The target is a protein kinase domain-containing protein from Glomeromycetes.

Target sequence: MQNEIKIYKVLTNIQGKYIPKLVCYGHYEGGMSFIIGTTLVGTTLGDHITEQQKTKAIEALKAIHDHGVLHNDVRKENILINDNGNVHIIDFGMASLEDLKKKRKSFNRELLELSRLLDYYTM

Starting binder: DRVRLRRGPAAGVPSEAVVPVPEAEYPRLQAIVDRRFAATARIPDREERRRGYANLADSVVADFERN

Co-folded model of the target and the binder:
């Protein structure tokens, strides 16, 4: 089963707000082939971001974590800012569903990793 | 708007296309994807079927833009 499609479905409630909308998808489990179509929601981080954009990025990752999803690939290329100043997180190809209680340290580490990444672009 | 189509690696080189797709046409795009996967899955020759999956994203885009 294509993991990224499953993750988008788990995150249905935040599509269009914190992650792209899932437009179309297909997979064949026997061959493990897939296609995924998502909205294109902005551009990657520039040289500088605002404190508000940093806050919105952290908000986005927290919303993802609230659904039990660990992103596992937090990098500047996976954080998009659109013309409205909203932030979407993309690329769930490495993402995993985890038990929030059993993996609390992993979720907290990922938030810290994002915060440290964003501090580099806020100064 | 714009839709980013990505193909997974199972049958070939990963590929990506960006296609303008009005929101009203999202169901048509999904229908094309469904049709192409169903047709490809029914190909009896294993090698021909693999090539079908490898070309599937391009075939979907071509079908979408043709209609």
């Amino acid at each position: 089963m294509q993991n990224e499609i499953k993750i988008y479905k788990v995150l249905t409630n935040i599509q269009g707000k914190y992650i792209p909308k899932l437009v179309c998808y297909g997979h064949y489990e026997g061959g493990m082939s897939f296609i995924i179509g998502t909205t294109l929601v902005g551009t990657t981080l520039g040289d500088h971001i605002t404190e508000q954009q940093k806050t919105k990025a952290i908000e986005a990752l927290k919303a993802i974590h609230d659904h039990g999803v660990l992103h596992n690939d937090v990098r500047k290329e996976n954080i998009l800012i659109n013309d409205n100043g909203n932030v979407h997180i993309i690329d769930f190809g490495m993402a995993s569903l985890e038990d929030l209680k059993k993996k609390r340290k992993s979720f907290n580490r990922e938030l810290l990793e994002l915060s440290r990444l964003l501090d580099y672009y806020t100064m | 708007d714009r839709v980013r189509l990505r193909r997974g690696p199972a049958a070939g080189v990963p590929s990506e296309a960006v296609v303008p797709v009005p929101e009203a046409e999202y169901p048509r795009l999904q229908a094309i994807v469904d049709r192409r996967f169903a047709a490809t899955a029914r190909i009896p020759d294993r090698e021909e079927r693999r090539r079908g999956y490898a070309n599937l994203a391009d075939s979907v885009v071509a079908d979408f833009e043709r209609n």

All structures and changes in binding described here are computed, and none has been checked by measurement.

## Candidate 1: p.Leu56Ile

Leu56, in the binder's second helix, packs against the target's Ile35. With p.Leu56Ile, the complex is predicted to form more readily, and this candidate becomes the baseline, the best design so far. Ile56 has no steady target contact, and binder Phe37 loses touch with target Tyr28, so the contacts don't explain the gain.

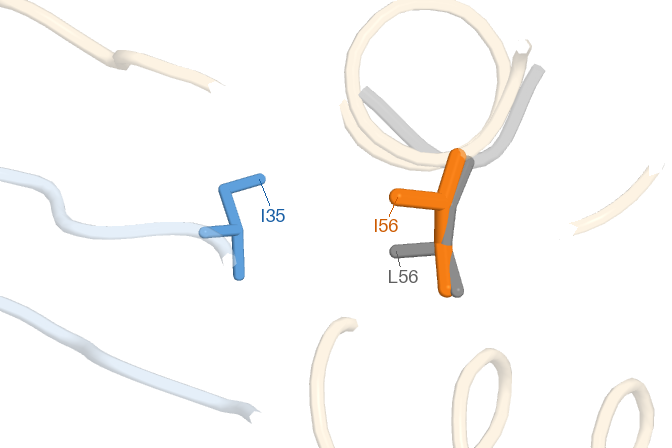
p.Leu56Ile beside target Ile35, with the old side chain in gray, the new one in orange and the target in blue. Each close-up shows one of several predicted models, with close polar atoms joined by dashes; the text counts only contacts that most of the models share.

## Candidate 2: p.Val60Arg

One helical turn along, binder Val60 also rests on target Ile35. Binding-wise, the p.Val60Arg variant is predicted to be severely impaired, and it is dropped. The arginine only grazes target Cys24, while binder Leu5 loses its packing on Ile35. A long, charged side chain probably suits this hydrophobic patch poorly.

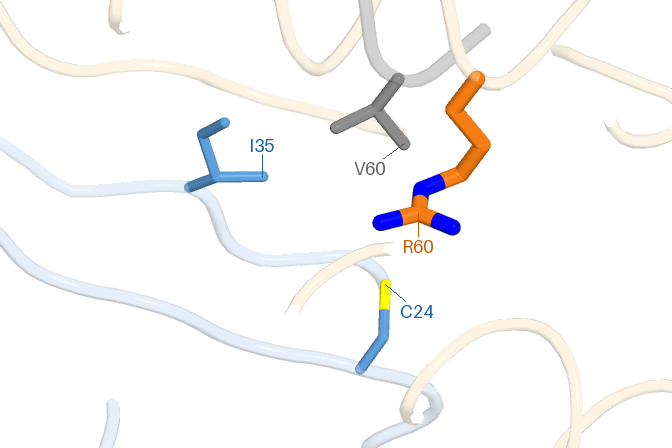
p.Val60Arg with target Cys24 and Ile35.

## Candidate 3: p.Val3Ala

Val3, in the binder's first strand, touches target Val23 and Gly37. As I read the prediction, p.Val3Ala is a non-event for binding, so the baseline stands. Alanine keeps only the Val23 contact, but binder Leu5 picks up Gly37, and binder Pro9 and Phe37 gain target Met32 and Tyr28, respectively. These additions may offset the smaller side chain.

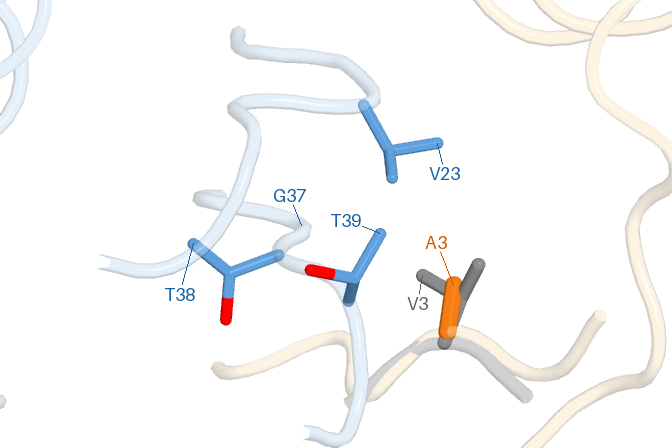
p.Val3Ala with target Val23, Gly37, Thr38 and Thr39.

## Candidate 4: p.Gln30Ile

From the first helix, binder Gln30 packs on target Cys24 and hydrogen-bonds to the backbone of target Tyr25. Following p.Gln30Ile, the target is expected to be bound less well than by the baseline, which stays. Isoleucine still meets Cys24, but its side chain cannot hydrogen-bond. That loss likely outweighs gains elsewhere, including a salt bridge from binder Arg6 to target Asp91.

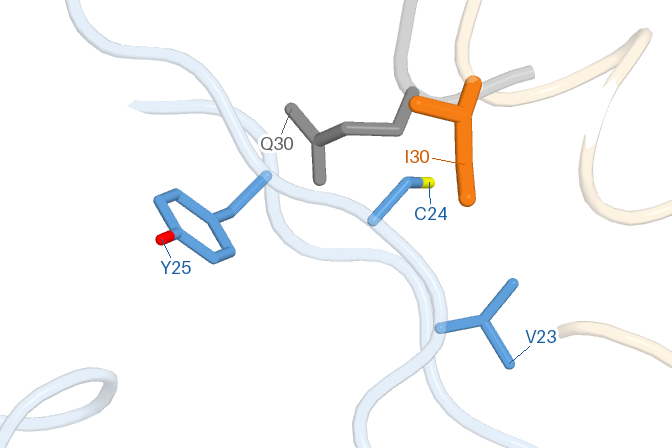
p.Gln30Ile with target Val23, Cys24 and Tyr25.

## Candidate 5: p.Arg2Val/p.Val3Leu

Binder Arg2 packs on target Leu40 and shares a backbone hydrogen bond with it, while binder Val3 touches Val23 and Gly37. If the binder undergoes p.Arg2Val/p.Val3Leu, its complex is predicted to form far less readily, so neither mutation is kept.

Val2 preserves both Leu40 interactions. Leu3 trades target Gly37 for Thr39, and binder Leu5 slips off target Ile35. The larger leucine may displace the strand, though losing the arginine could matter too.

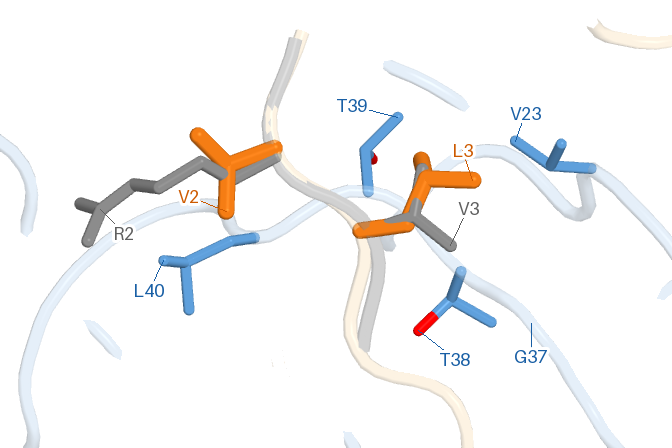
p.Arg2Val/p.Val3Leu with target Val23, Gly37, Thr39 and Leu40.

## Candidate 6: p.Val60Asp

This mutation puts a negative charge where binder Val60 meets target Ile35. Binding-wise, p.Val60Asp comes out heavily impaired in the prediction and is set aside. Aspartate makes no lasting target contact. With both charges faring badly, the position seems to need a nonpolar side chain.

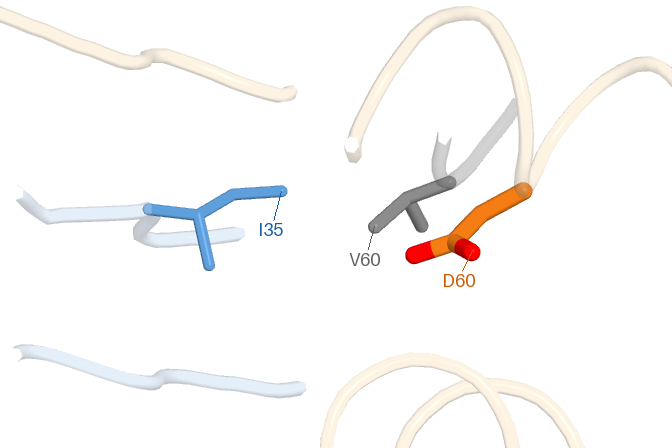
p.Val60Asp with target Ile35.

## Candidate 7: p.Leu5His/p.Ala57Asn

Leu5 in the binder's first strand packs on target Ile35, which Ala57 in its second helix only brushes. The way I see it, p.Leu5His/p.Ala57Asn is a large predicted loss for binding, and the baseline holds.

His5 makes glancing contact with target Cys24, Ile36 and Gly37, and Asn57 still only brushes Ile35. The backbone hydrogen bond between binder Gly8 and target Phe34 disappears. Two polar side chains beside a greasy patch may loosen the strand pairing, but their effects can't be separated.

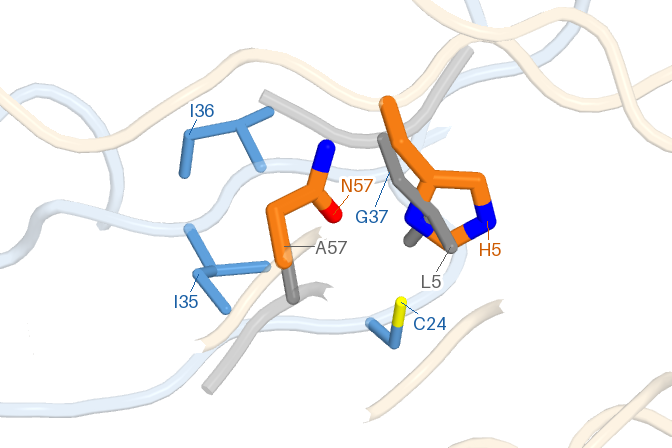
p.Leu5His/p.Ala57Asn with target Cys24, Ile35, Ile36 and Gly37.

## Candidate 8: p.Ser59Asp

Ser59, in the binder's second helix, has no steady contact with the target. After p.Ser59Asp, the target is predicted to be bound better, making this the new baseline. Asp59 doesn't engage the target either, although binder Ala41 now packs on target Tyr28. Any benefit is probably indirect, perhaps through the binder's fold or overall charge.

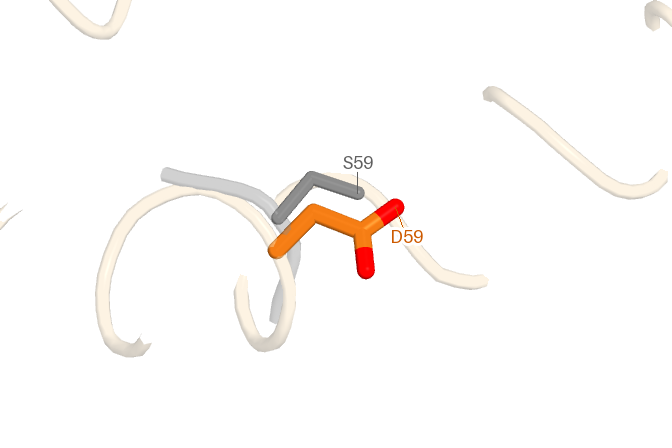
p.Ser59Asp, with no target residue near enough to be drawn.

## Candidate 9: p.Phe37Tyr

Phe37, in the binder's first helix, lies against target Gly26, His27, Tyr28, Phe34 and Ile35. If it becomes tyrosine, the complex is expected to form less readily, so phenylalanine stays.

Tyr37 hydrogen-bonds to the target backbone at Gly26, Phe34 and Ile35, but both it and binder Ala41 lose Tyr28. Burying a hydroxyl means stripping away its water, and the new bonds may not repay that cost and the lost packing.

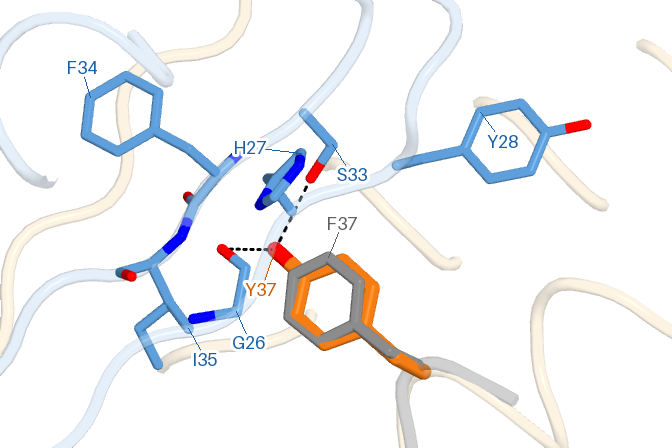
p.Phe37Tyr with target Gly26, His27, Tyr28, Phe34 and Ile35.

## Candidate 10: p.Leu29Lys/p.Tyr53Leu

Leu29 in the binder's first helix covers target Cys24, and Tyr53 in the second packs on target Tyr28 and Ser33. In modelled binding, p.Leu29Lys/p.Tyr53Leu is impaired, and the pair is discarded.

Leu53 keeps both partners, whereas Lys29 makes no steady contact. Binder Phe64 reaches Cys24 instead, and binder Val33 loses target Ile35. Giving up hydrophobic Leu29 is a plausible cause, but the smaller residue at 53 may contribute.

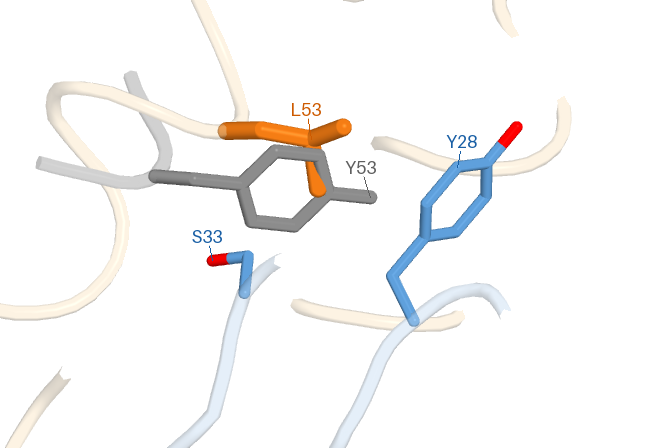
The p.Tyr53Leu mutation with target Tyr28 and Ser33.

## Candidate 11: p.Leu5Tyr/p.Arg49Gln

In the current baseline, binder Leu5 lightly touches target Cys24, Ile36 and Gly37, and Arg49 in the second helix grazes target Tyr28. I read p.Leu5Tyr/p.Arg49Gln as a major loss for predicted binding, and it goes no further.

Tyr5 packs on target Cys24 and Ile35, while Gln49 still just grazes Tyr28. Binder Val33 and Ala41 lose Ile35 and Tyr28, respectively. The ring may push the first helix away, though this pair doesn't isolate its effect.

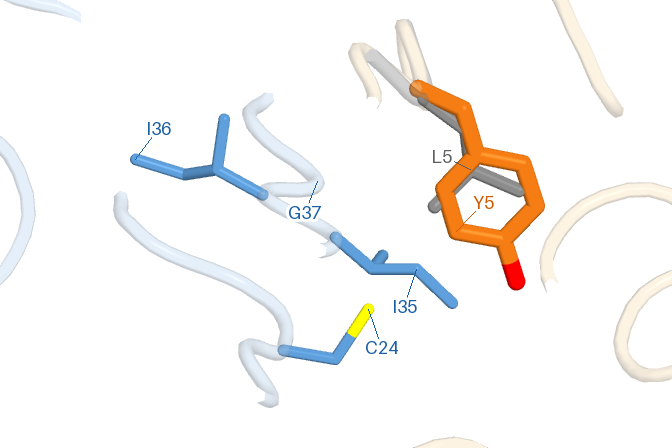
The p.Leu5Tyr mutation with target Cys24, Ile35, Ile36 and Gly37.

## Candidate 12: p.Tyr26Ile

Tyr26, in the binder's first helix, sits on target Val23. Following p.Tyr26Ile, the target is predicted to be bound much worse than by the baseline, which is retained. Isoleucine also packs on Val23, so the contacts offer no explanation. Perhaps the broad ring covers the surface better or supports the binder's own fold.

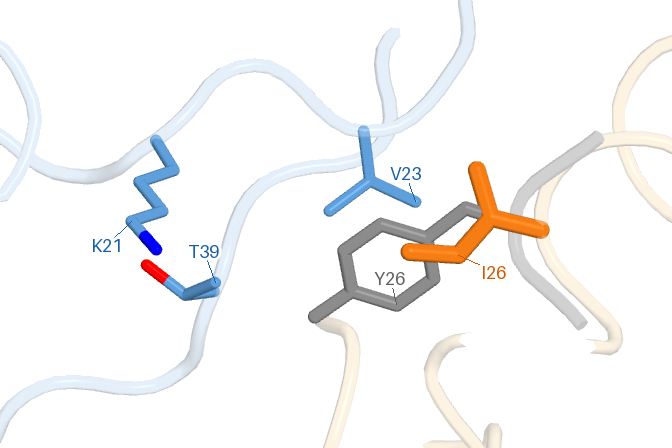
p.Tyr26Ile with target Lys21, Val23 and Thr39.

## Candidate 13: p.Ala57Ser

Binder Ala57 only skims target Ile35. With p.Ala57Ser, the complex is expected to form about as readily, leaving the baseline as it is. Serine packs on Ile35, while binder Ala41 loses target Tyr28. A small polar group seems to be tolerated here without adding much.

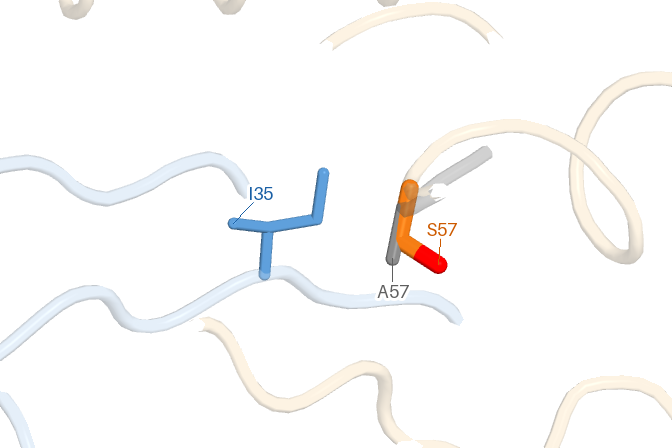
p.Ala57Ser with target Ile35.

## Candidate 14: p.Arg6Leu/p.Tyr53Thr

Arg6, in the binder's first strand, forms a salt bridge with target Glu4 and meets target Ile36 through packing and a backbone hydrogen bond. Binder Tyr53 rests on target Tyr28 and Ser33. Binding-wise, p.Arg6Leu/p.Tyr53Thr is predicted to be impaired, and it is not carried forward.

Leu6 keeps the Ile36 interactions but cannot form the salt bridge. Thr53 packs on and hydrogen-bonds to Ser33 but gives up Tyr28. Either loss could be responsible, and new contacts from binder Pro9 and Arg49 apparently don't compensate.

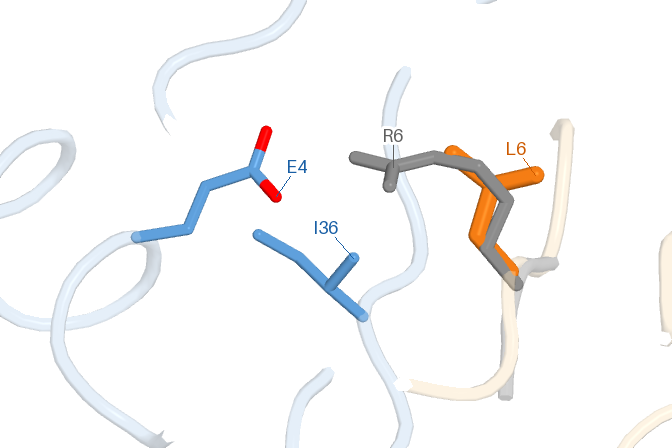
The p.Arg6Leu mutation with target Glu4 and Ile36.

## Candidate 15: p.Ala11Asn/p.Ala57Ile

Binder Ala11 lies in a loop with no steady target contact, and binder Ala57 sits just within reach of target Ile35. The way I see it, p.Ala11Asn/p.Ala57Ile is a predicted gain for binding, and both mutations join the baseline.

Asn11 stays clear of the target, Ile57 packs on Ile35, and binder Arg49 now packs on and hydrogen-bonds to target Tyr28. Isoleucine may supply hydrophobic bulk that serine lacked, but a contribution from Asn11 can't be excluded.

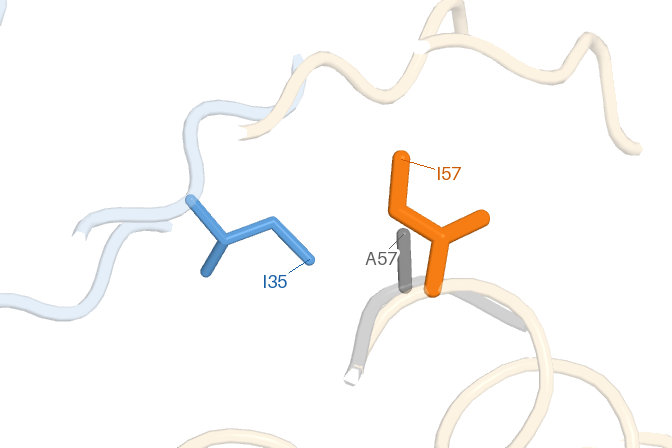
The p.Ala57Ile mutation with target Ile35.

## Candidate 16: p.Leu5Trp

Binder Leu5 now lightly touches target Cys24, Ile35, Ile36 and Gly37. Following p.Leu5Trp, the target is expected to be bound far worse, so leucine remains.

Trp5 packs on Cys24, Ile35 and Gly37, and binder Arg7 and Ile56 also reach Ile35. However, binder Arg6, Pro9 and Val33 lose their packing on target Ile36, Met32 and Ile35, respectively. Every candidate with a ring at position 5 fares badly, and this single mutation suggests that the space is too tight for one.

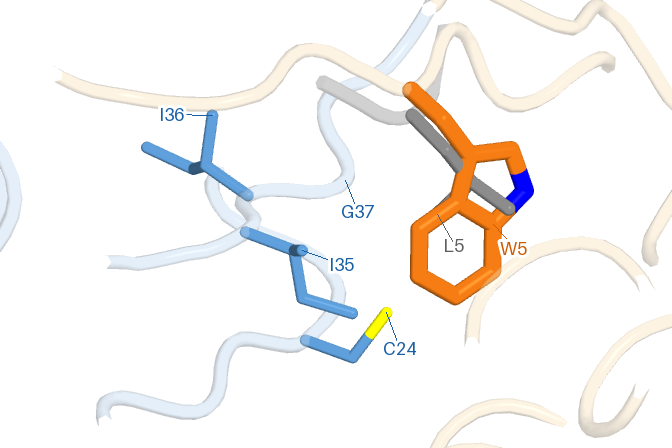
p.Leu5Trp with target Cys24, Ile35, Ile36 and Gly37.

## What the predictions favor

The best design is candidate 15, carrying p.Ala11Asn/p.Leu56Ile/p.Ala57Ile/p.Ser59Asp. It is predicted to bind far better than the starting binder, and its interface is modelled with confidence.

Final binder: DRVRLRRGPANGVPSEAVVPVPEAEYPRLQAIVDRRFAATARIPDREERRRGYANIIDDVVADFERN

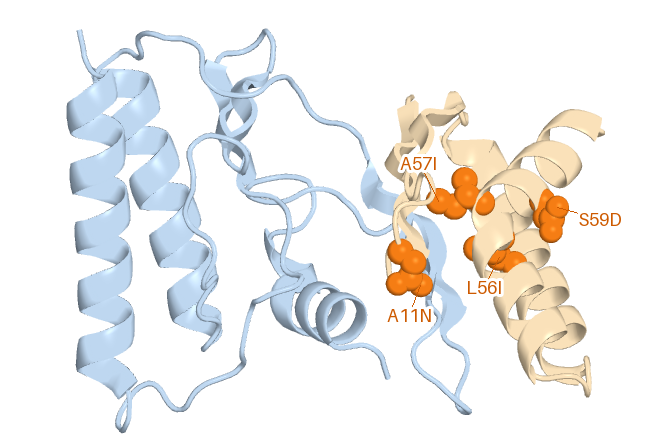
The whole final complex, with the target in pale blue, the binder in pale orange and the side chains that differ from the start as orange spheres.

The predictions favor a binder strand that pairs with the target's backbone, with binder positions 2, 4, 6 and 8 hydrogen-bonding to target Leu40, Thr38, Ile36 and Phe34. Binder Arg4 and Arg6 add salt bridges to target Asp91, and Arg6 also reaches Glu4. On the same strand, valine or alanine suits position 3, and leucine suits position 5.

Beside that strand, the models favor hydrophobic cover for target Val23, Cys24 and Ile35, supplied by binder Tyr26, Leu29, Val33 and Ile57. Binder Gln30 provides a hydrogen bond to the backbone of target Tyr25, while binder Phe37, Ala41, Arg49 and Tyr53 gather around target Tyr28. Ile56 and Asp59 are preferred even without steady target contacts.

The changes to avoid in the binder are a ring at position 5, a charge at 60, a hydroxyl on Phe37, and isoleucine in place of Tyr26 or Gln30. Replacing Arg2, Arg6, Leu29 or Tyr53 also looks risky, though each was tested only in a pair. Near target Ile35, the predictions favor aliphatic side chains that fit without displacing their neighbors.